Interviewer: What is the target, and where does the binder sit?

Designer: The target is the toxin HicA. A nanobody lies along one of its beta strands and against the neighbouring helix. All structures and outcomes here are computed predictions, with no binding measurements behind them.

Interviewer: The target sequence is: MIKVSALGSRNRKTFDDVMTEPPKSGIKWDDVVALIKAVGGTIKNNNGSRRKFQIGTTKFSTHEPHPKNVMDKGAVAGLKEWFVNCVGVDYE

The starting nanobody is: EVQLVESGGGLVQPGRSLTLSCAASGFTVSFNMMGWYRQAPGKQRELVAAISPSFEMSADSVKGRFTISRDNAKNSIYLQMNSLRPEDTALYYCAAINFIKGISYWGQGTQVTVSS

Predicted structure:
Amino acid sequence: MIKVSALGSRNRKTFDDVMTEPPKSGIKWDDVVALIKAVGGTIKNNNGSRRKFQIGTTKFSTHEPHPKNVMDKGAVAGLKEWFVNCVGVDYE
Amino acid sequence: EVQLVESGGGLVQPGRSLTLSCAASGFTVSFNMMGWYRQAPGKQRELVAAISPSFEMSADSVKGRFTISRDNAKNSIYLQMNSLRPEDTALYYCAAINFIKGISYWGQGTQVTVSS
Repeated sequence: MIKVSALGSRNRKTFDDVMTEPPKSGIKWDDVVALIKAVGGTIKNNNGSRRKFQIGTTKFSTHEPHPKNVMDKGAVAGLKEWFVNCVGVDYE
Repeated sequence: EVQLVESGGGLVQPGRSLTLSCAASGFTVSFNMMGWYRQAPGKQRELVAAISPSFEMSADSVKGRFTISRDNAKNSIYLQMNSLRPEDTALYYCAAINFIKGISYWGQGTQVTVSS
């Protein structure tokens, strides 16, 4: 579960940006990686630009944008769905 | 008219495997995610696995036993279901979703029953 109240201010901003509808532009890959790590997740490098986030037994595979920059809106929408439907979000 | 046709469901013994298929046809509308959802009697529909050009994911509830894949040429997705358990008994739905336009399409579902 993502415990929203336990996030530091920078990670909380990143989380709020990911959760925004419609999908927000300008979300930085490195900020998302920091958020994943802060909630106890891991990141695995696969071939090329492929990356796998894991929290518990649930996984989210995507491509790191080049050059280590801004996530596309499709990936952001997918990340939000993963947080809500697979990881779980606790606002308490 | 967009149609999603699921197949591959049935009655299986615990520990066995099944592959579900979903063929999408009739496109004049793009979508950015396809996924498998399931609904057991008396429970809410839950995401099982999803795939797009940008990502793939699977639910924690399936404990890494299910793998989603896509054949872009056939505009089809598959769900490989291994080590099936009675708890996996549900109606399995294919969905195609465009998050940007807020448009979704759903199949009629295919029943999977895992019983000893």

How do they meet?

Designer: Numbering each chain sequentially, without an antibody scheme, the binder's CDR2 pairs with the target strand around K59 and S61. Its side chains also reach the helix running from G74 to C86.

Interviewer: The first trial swaps M to Y at position 57 and S to Y at position 58. What happens?

Designer: Binder M57 nestles among target F60, G78, E81, W82 and C86, while S58 makes backbone hydrogen bonds to target T58 and K59. The pair ranks far lower, with no reliable pose. Two bulky rings may crowd the interface, but their effects can't be separated here.

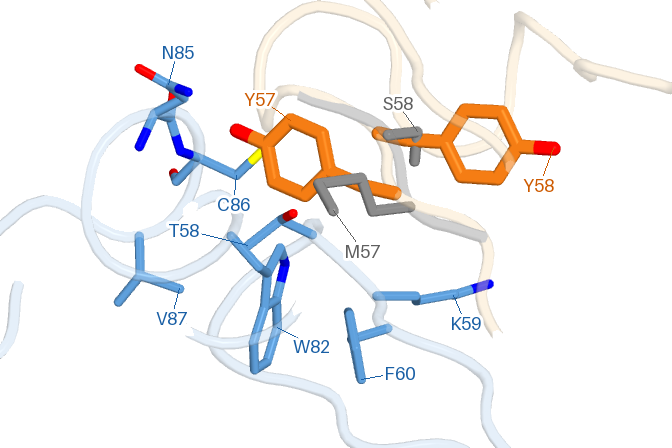
M to Y at position 57 and S to Y at position 58, overlaid on the baseline pose near target K59, F60 and W82, with old side chains gray, new ones orange and target residues blue. In every panel, a dashed line is a polar contact in that particular model; the text goes by what most predictions agree on, which may be fewer bonds.

Interviewer: What about S to T at position 54 with F to T at position 99?

Designer: S54 hydrogen-bonds to target T62 and D72 and touches A75. F99, in CDR3, rests on target E81. The calculation disfavors the combination. Its placement is uncertain, and either swap could be responsible.

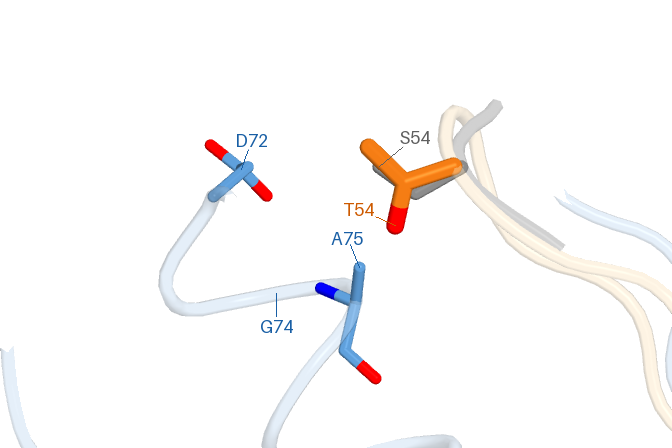
S to T at position 54, beside target D72, G74 and A75.

Interviewer: And E to F at position 56?

Designer: E56 pairs backbone to backbone with target S61. The predicted effect is strongly negative, leaving no dependable pose. Phenylalanine has the same backbone groups, so the side chain probably matters too.

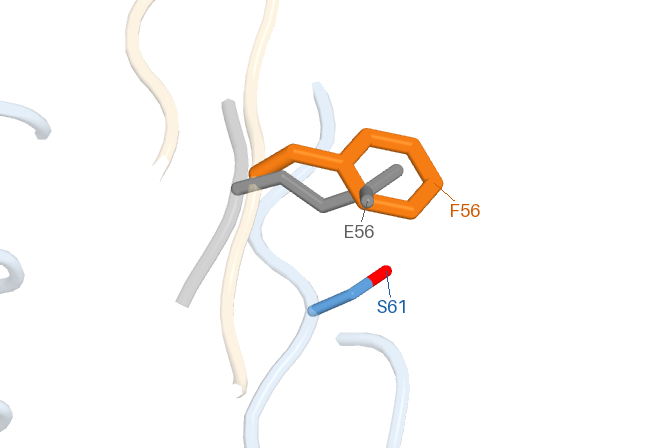
E to F at position 56, overlaid on the baseline pose by target S61.

Interviewer: How does E to Q at position 56 compare?

Designer: It starts from the same bond to target S61 and also ranks far below the baseline, without a clear placement. Glutamine is nearly glutamate's shape but neutral, which suggests the negative charge is useful.

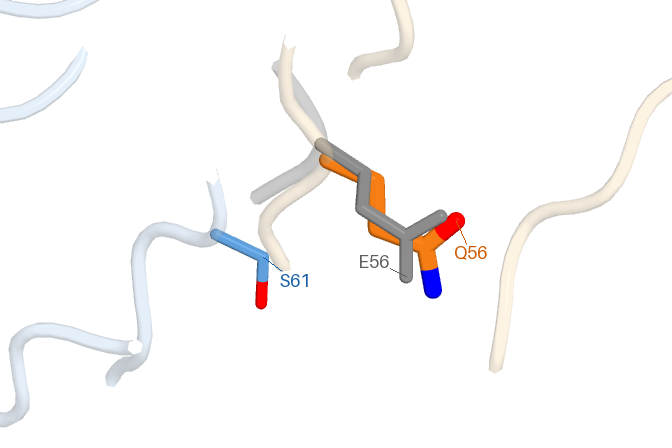
E to Q at position 56, overlaid on the baseline pose by target S61.

Interviewer: What does S to L at position 54 do?

Designer: Serine bonds to target T62 and D72 and lies against A75. The modelled interaction gets stronger, and this becomes the baseline. L54 keeps the backbone bond to T62 and rests against D72 and G74. Covering the start of the helix may be worth more than serine's hydrogen bond to D72.

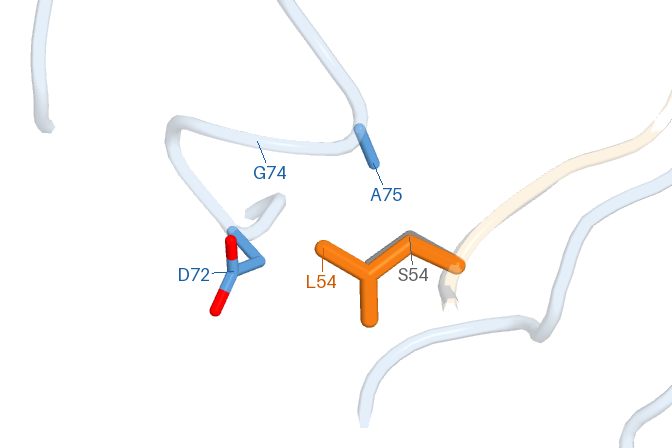
S to L at position 54, with target D72, G74 and A75.

Interviewer: And A to V at position 59?

Designer: A59 only grazes target T58 and C86. Valine is strongly disfavored, and no trustworthy pose emerges. Such light contacts don't explain that, though there may be little room for a branched side chain.

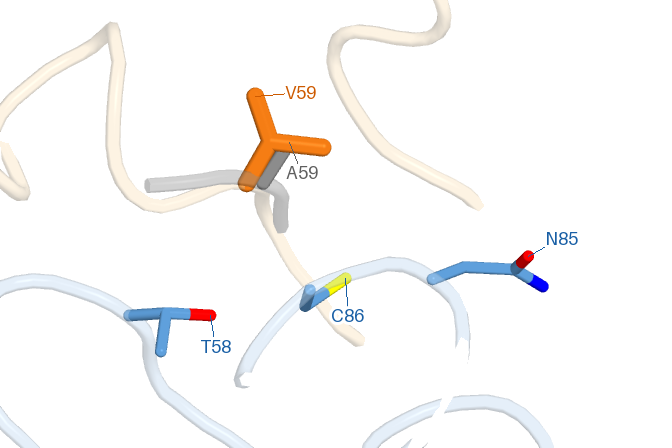
A to V at position 59, near target T58, N85 and C86.

Interviewer: What about S to D at position 58?

Designer: S58 holds target T58 and K59 through its backbone. This variant ranks far higher and is carried forward with L54. Aspartate keeps those bonds and adds a salt bridge to K59, packing against it, and another hydrogen bond to its backbone. A short acidic side chain seems well placed to engage both the lysine's charge and its main chain.

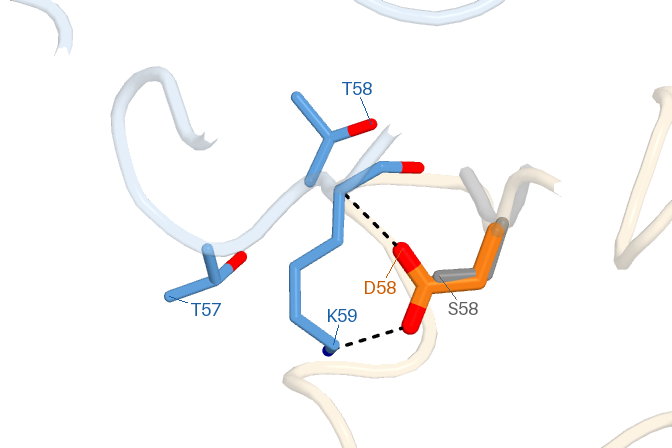
S to D at position 58, with target T57, T58 and K59.

Interviewer: How about D to H at position 58 with A to Y at position 59?

Designer: D58 has that hold on target K59, while A59 brushes target T58 and C86. The result is a far poorer predicted binder with no settled pose. Lost charge, added bulk or both could explain it.

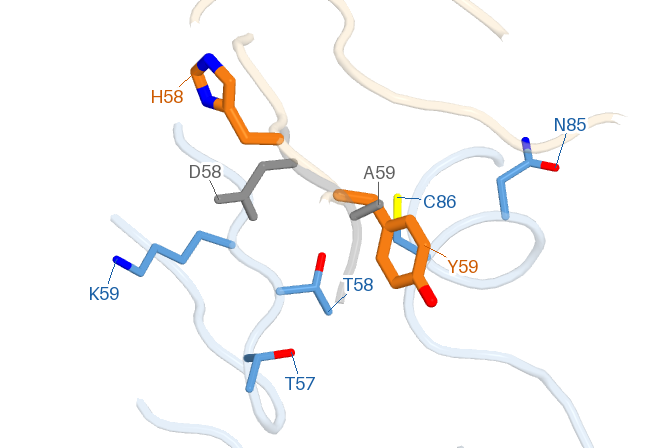
D to H at position 58 and A to Y at position 59, near target T58, K59 and C86.

Interviewer: And D to K at position 58?

Designer: Aspartate pairs its charge with target K59. With lysine, the modelled interaction gets much weaker. The binder's backbone bonds survive, but the side-chain contacts with K59 vanish, and binder D60 stops packing against target T58. The two positive charges probably repel.

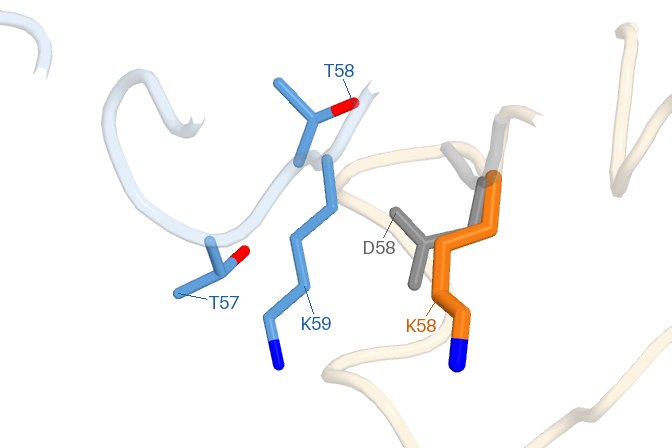
D to K at position 58, beside target T57, T58 and K59.

Interviewer: What of D to I at position 58?

Designer: The same bonds to target T58 and K59 are in play. The calculation strongly disfavors isoleucine and can't place the binder reliably. A hydrocarbon side chain can't form the salt bridge, which likely contributes.

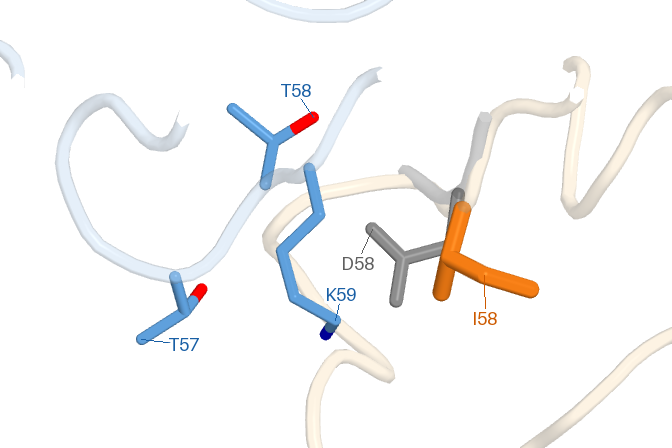
D to I at position 58, overlaid on the baseline pose near target T58 and K59.

Interviewer: What happens with M to I at position 57?

Designer: M57 touches target F60, G78, E81, W82 and C86. The swap ranks far lower. Isoleucine reaches only F60 and W82, and although binder L54 gains contact with target D72, D58 loses its salt bridge. The shorter, branched chain appears to fill the pocket poorly and disturb its neighbour.

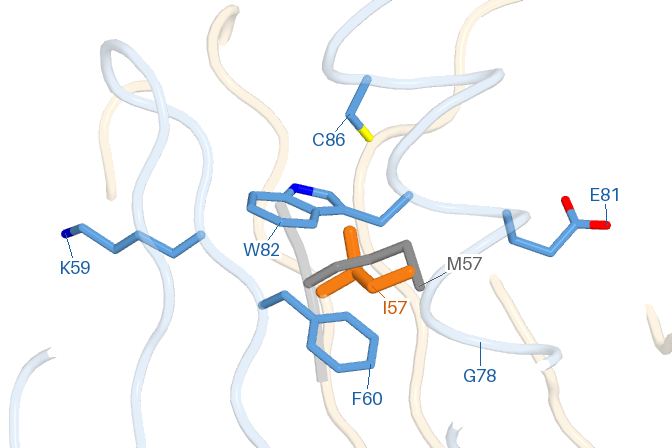
M to I at position 57, among target F60, G78, E81, W82 and C86.

Interviewer: And F to S at position 55?

Designer: F55 lies against target F60 and G78. The predicted effect is large and negative. Serine still touches F60 and hydrogen-bonds to T62, but loses G78, while binder L54 leaves target G74. New contacts elsewhere, including binder M33 with target E81, apparently can't replace a ring spanning strand and helix.

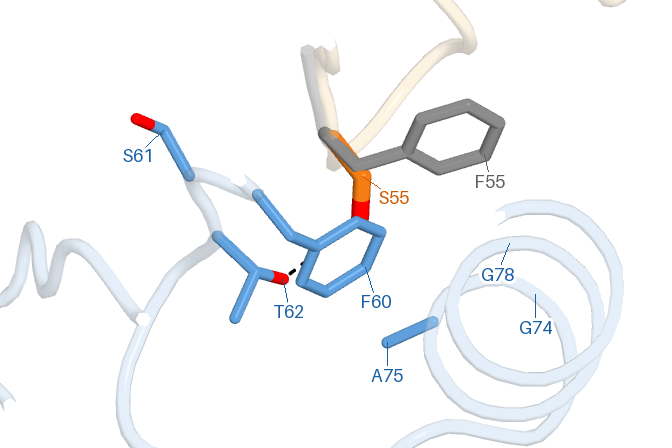
F to S at position 55, with target F60, T62 and G78.

Interviewer: How does E to Y at position 56 fare?

Designer: In this baseline, E56 has a salt bridge to target R50 as well as its backbone bond to S61. Tyrosine ranks lower. It keeps that bond and adds packing and a hydrogen bond with S61, but the bridge is gone, and binder D58 no longer packs against target K59. Lost negative charge would fit phenylalanine, glutamine and tyrosine alike.

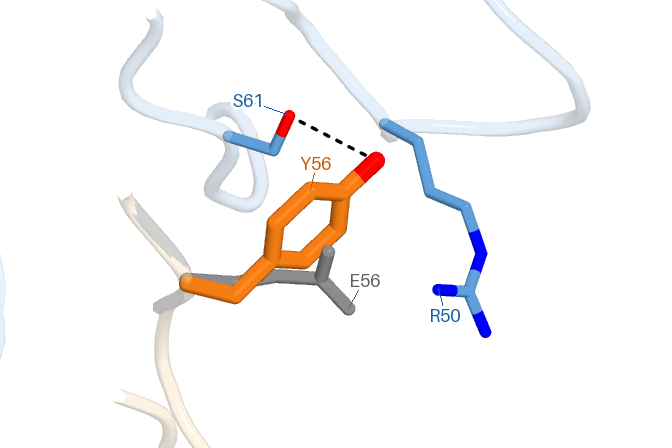
E to Y at position 56, beside target R50 and S61.

Interviewer: What about F to L at position 55?

Designer: The ring contacts target F60 and G78. Leucine makes a much poorer predicted binder, with an uncertain pose. Being hydrophobic seems insufficient, so the ring's size or flatness may matter.

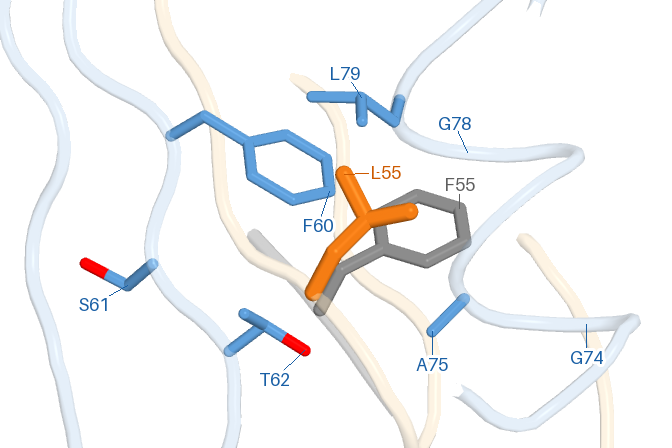
F to L at position 55, overlaid on the baseline pose near target F60 and G78.

Interviewer: And A to H at position 59?

Designer: Alanine makes only glancing contact with target T58 and C86. Histidine is disfavored. It hydrogen-bonds to the backbone of target N85 and leans on C86, but packing is lost between binder D58 and target K59, and between binder K63 and target T57. Extra bulk may nudge the paired strands out of their preferred fit.

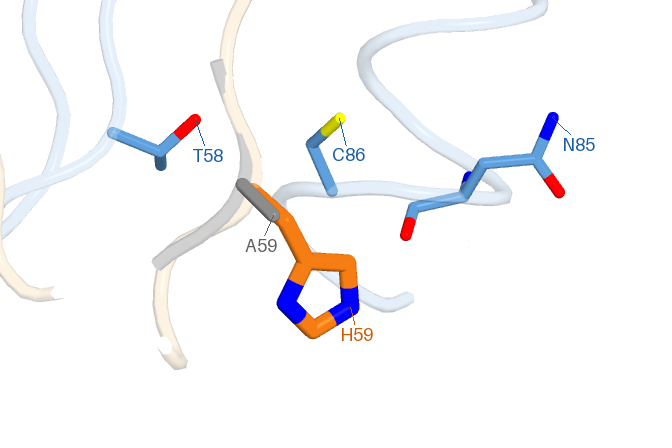
A to H at position 59, with target T58, N85 and C86.

Interviewer: What does M to R at position 57 do?

Designer: Methionine occupies the pocket lined by target F60, W82 and C86. Arginine ranks far lower and gives no credible pose. Burying a charge among those largely nonpolar groups is probably costly, even with target E81 nearby.

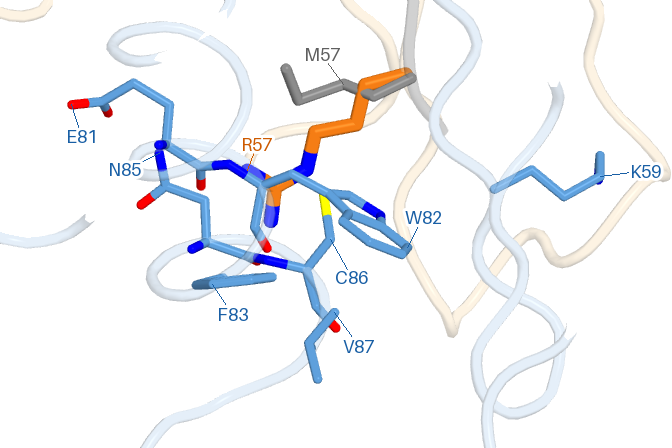
M to R at position 57, overlaid on the baseline pose near target E81, W82 and C86.

Interviewer: And M to Y at position 57 on its own?

Designer: M57 spans that pocket, including target G78 and E81. The modelled interaction gets much weaker. Tyrosine retains F60, W82 and C86 but loses G78 and E81, and added contacts from binder E56 and D60 don't compensate. Methionine's flexible, uncharged chain seems to fit where a rigid ring struggles.

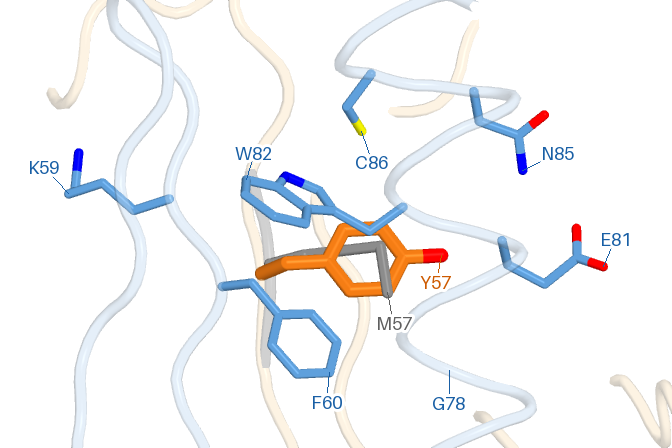
M to Y at position 57, among target F60, G78, E81, W82 and C86.

Interviewer: What about V to S at position 29 with F to L at position 99?

Designer: V29, in CDR1, has no consistent contact with the target, and F99 touches target E81. The calculation favors the pair, so both join the baseline. S29 stays off the interface, while L99 touches target A77 as well as E81. Leucine may suit the helix surface better, but neither swap can be credited alone.

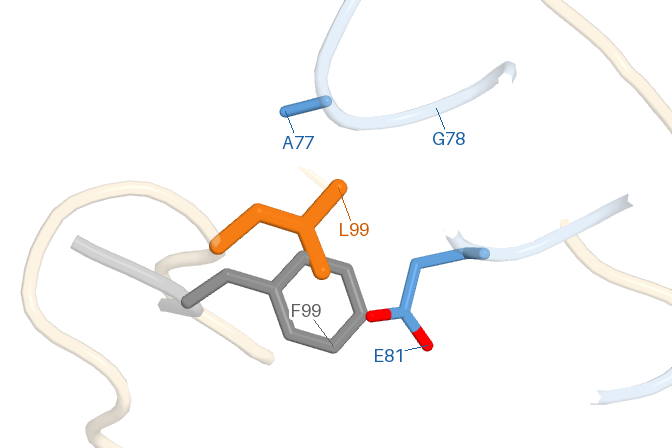
F to L at position 99, near target A77, G78 and E81.

Interviewer: And L to N at position 54 with D to Q at position 58?

Designer: L54 rests on target G74, and D58 bridges to target K59. The predicted effect is strongly negative. Both new residues keep only the bonds made by their backbones, and binder D60 loses its packing on target T58. Lost nonpolar contact and lost charge may both contribute.

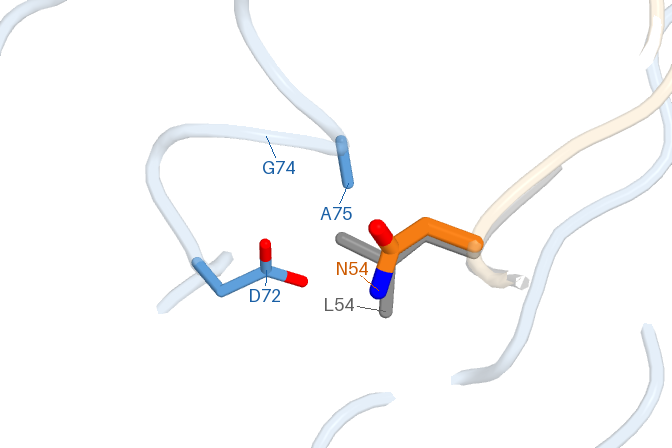
L to N at position 54, beside target D72, G74 and A75.

Interviewer: Which design ranks highest overall?

Designer: The one carrying S29, L54, D58 and L99. It ranks far above the start and has a confidently predicted interface. Its sequence is: EVQLVESGGGLVQPGRSLTLSCAASGFTSSFNMMGWYRQAPGKQRELVAAISPLFEMDADSVKGRFTISRDNAKNSIYLQMNSLRPEDTALYYCAAINLIKGISYWGQGTQVTVSS

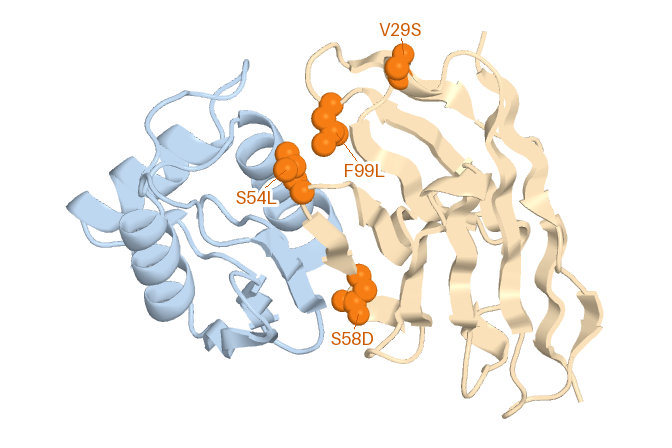
The final complex, with the target pale blue, the binder pale orange and side chains that differ from the start as orange spheres.

Interviewer: So what does this target want from a binder?

Designer: The predictions favor a CDR2 backbone paired with the target strand, supported by framework D60 bonding to target T57 and T58. Along that stretch, they favor aspartate at 58 for target K59 and glutamate at 56, although its bridge to target R50 appears in only some models.

Toward the helix they prefer nonpolar side chains of particular shapes: leucine at 54 against target G74, phenylalanine at 55 across F60 and G78, and methionine at 57 in the pocket by W82. Leucine at 99 is favored in company with serine at 29. The calculations argue against removing either acid at 56 or 58, replacing the ring at 55, putting branched, aromatic or positive side chains at 57, or enlarging alanine at 59.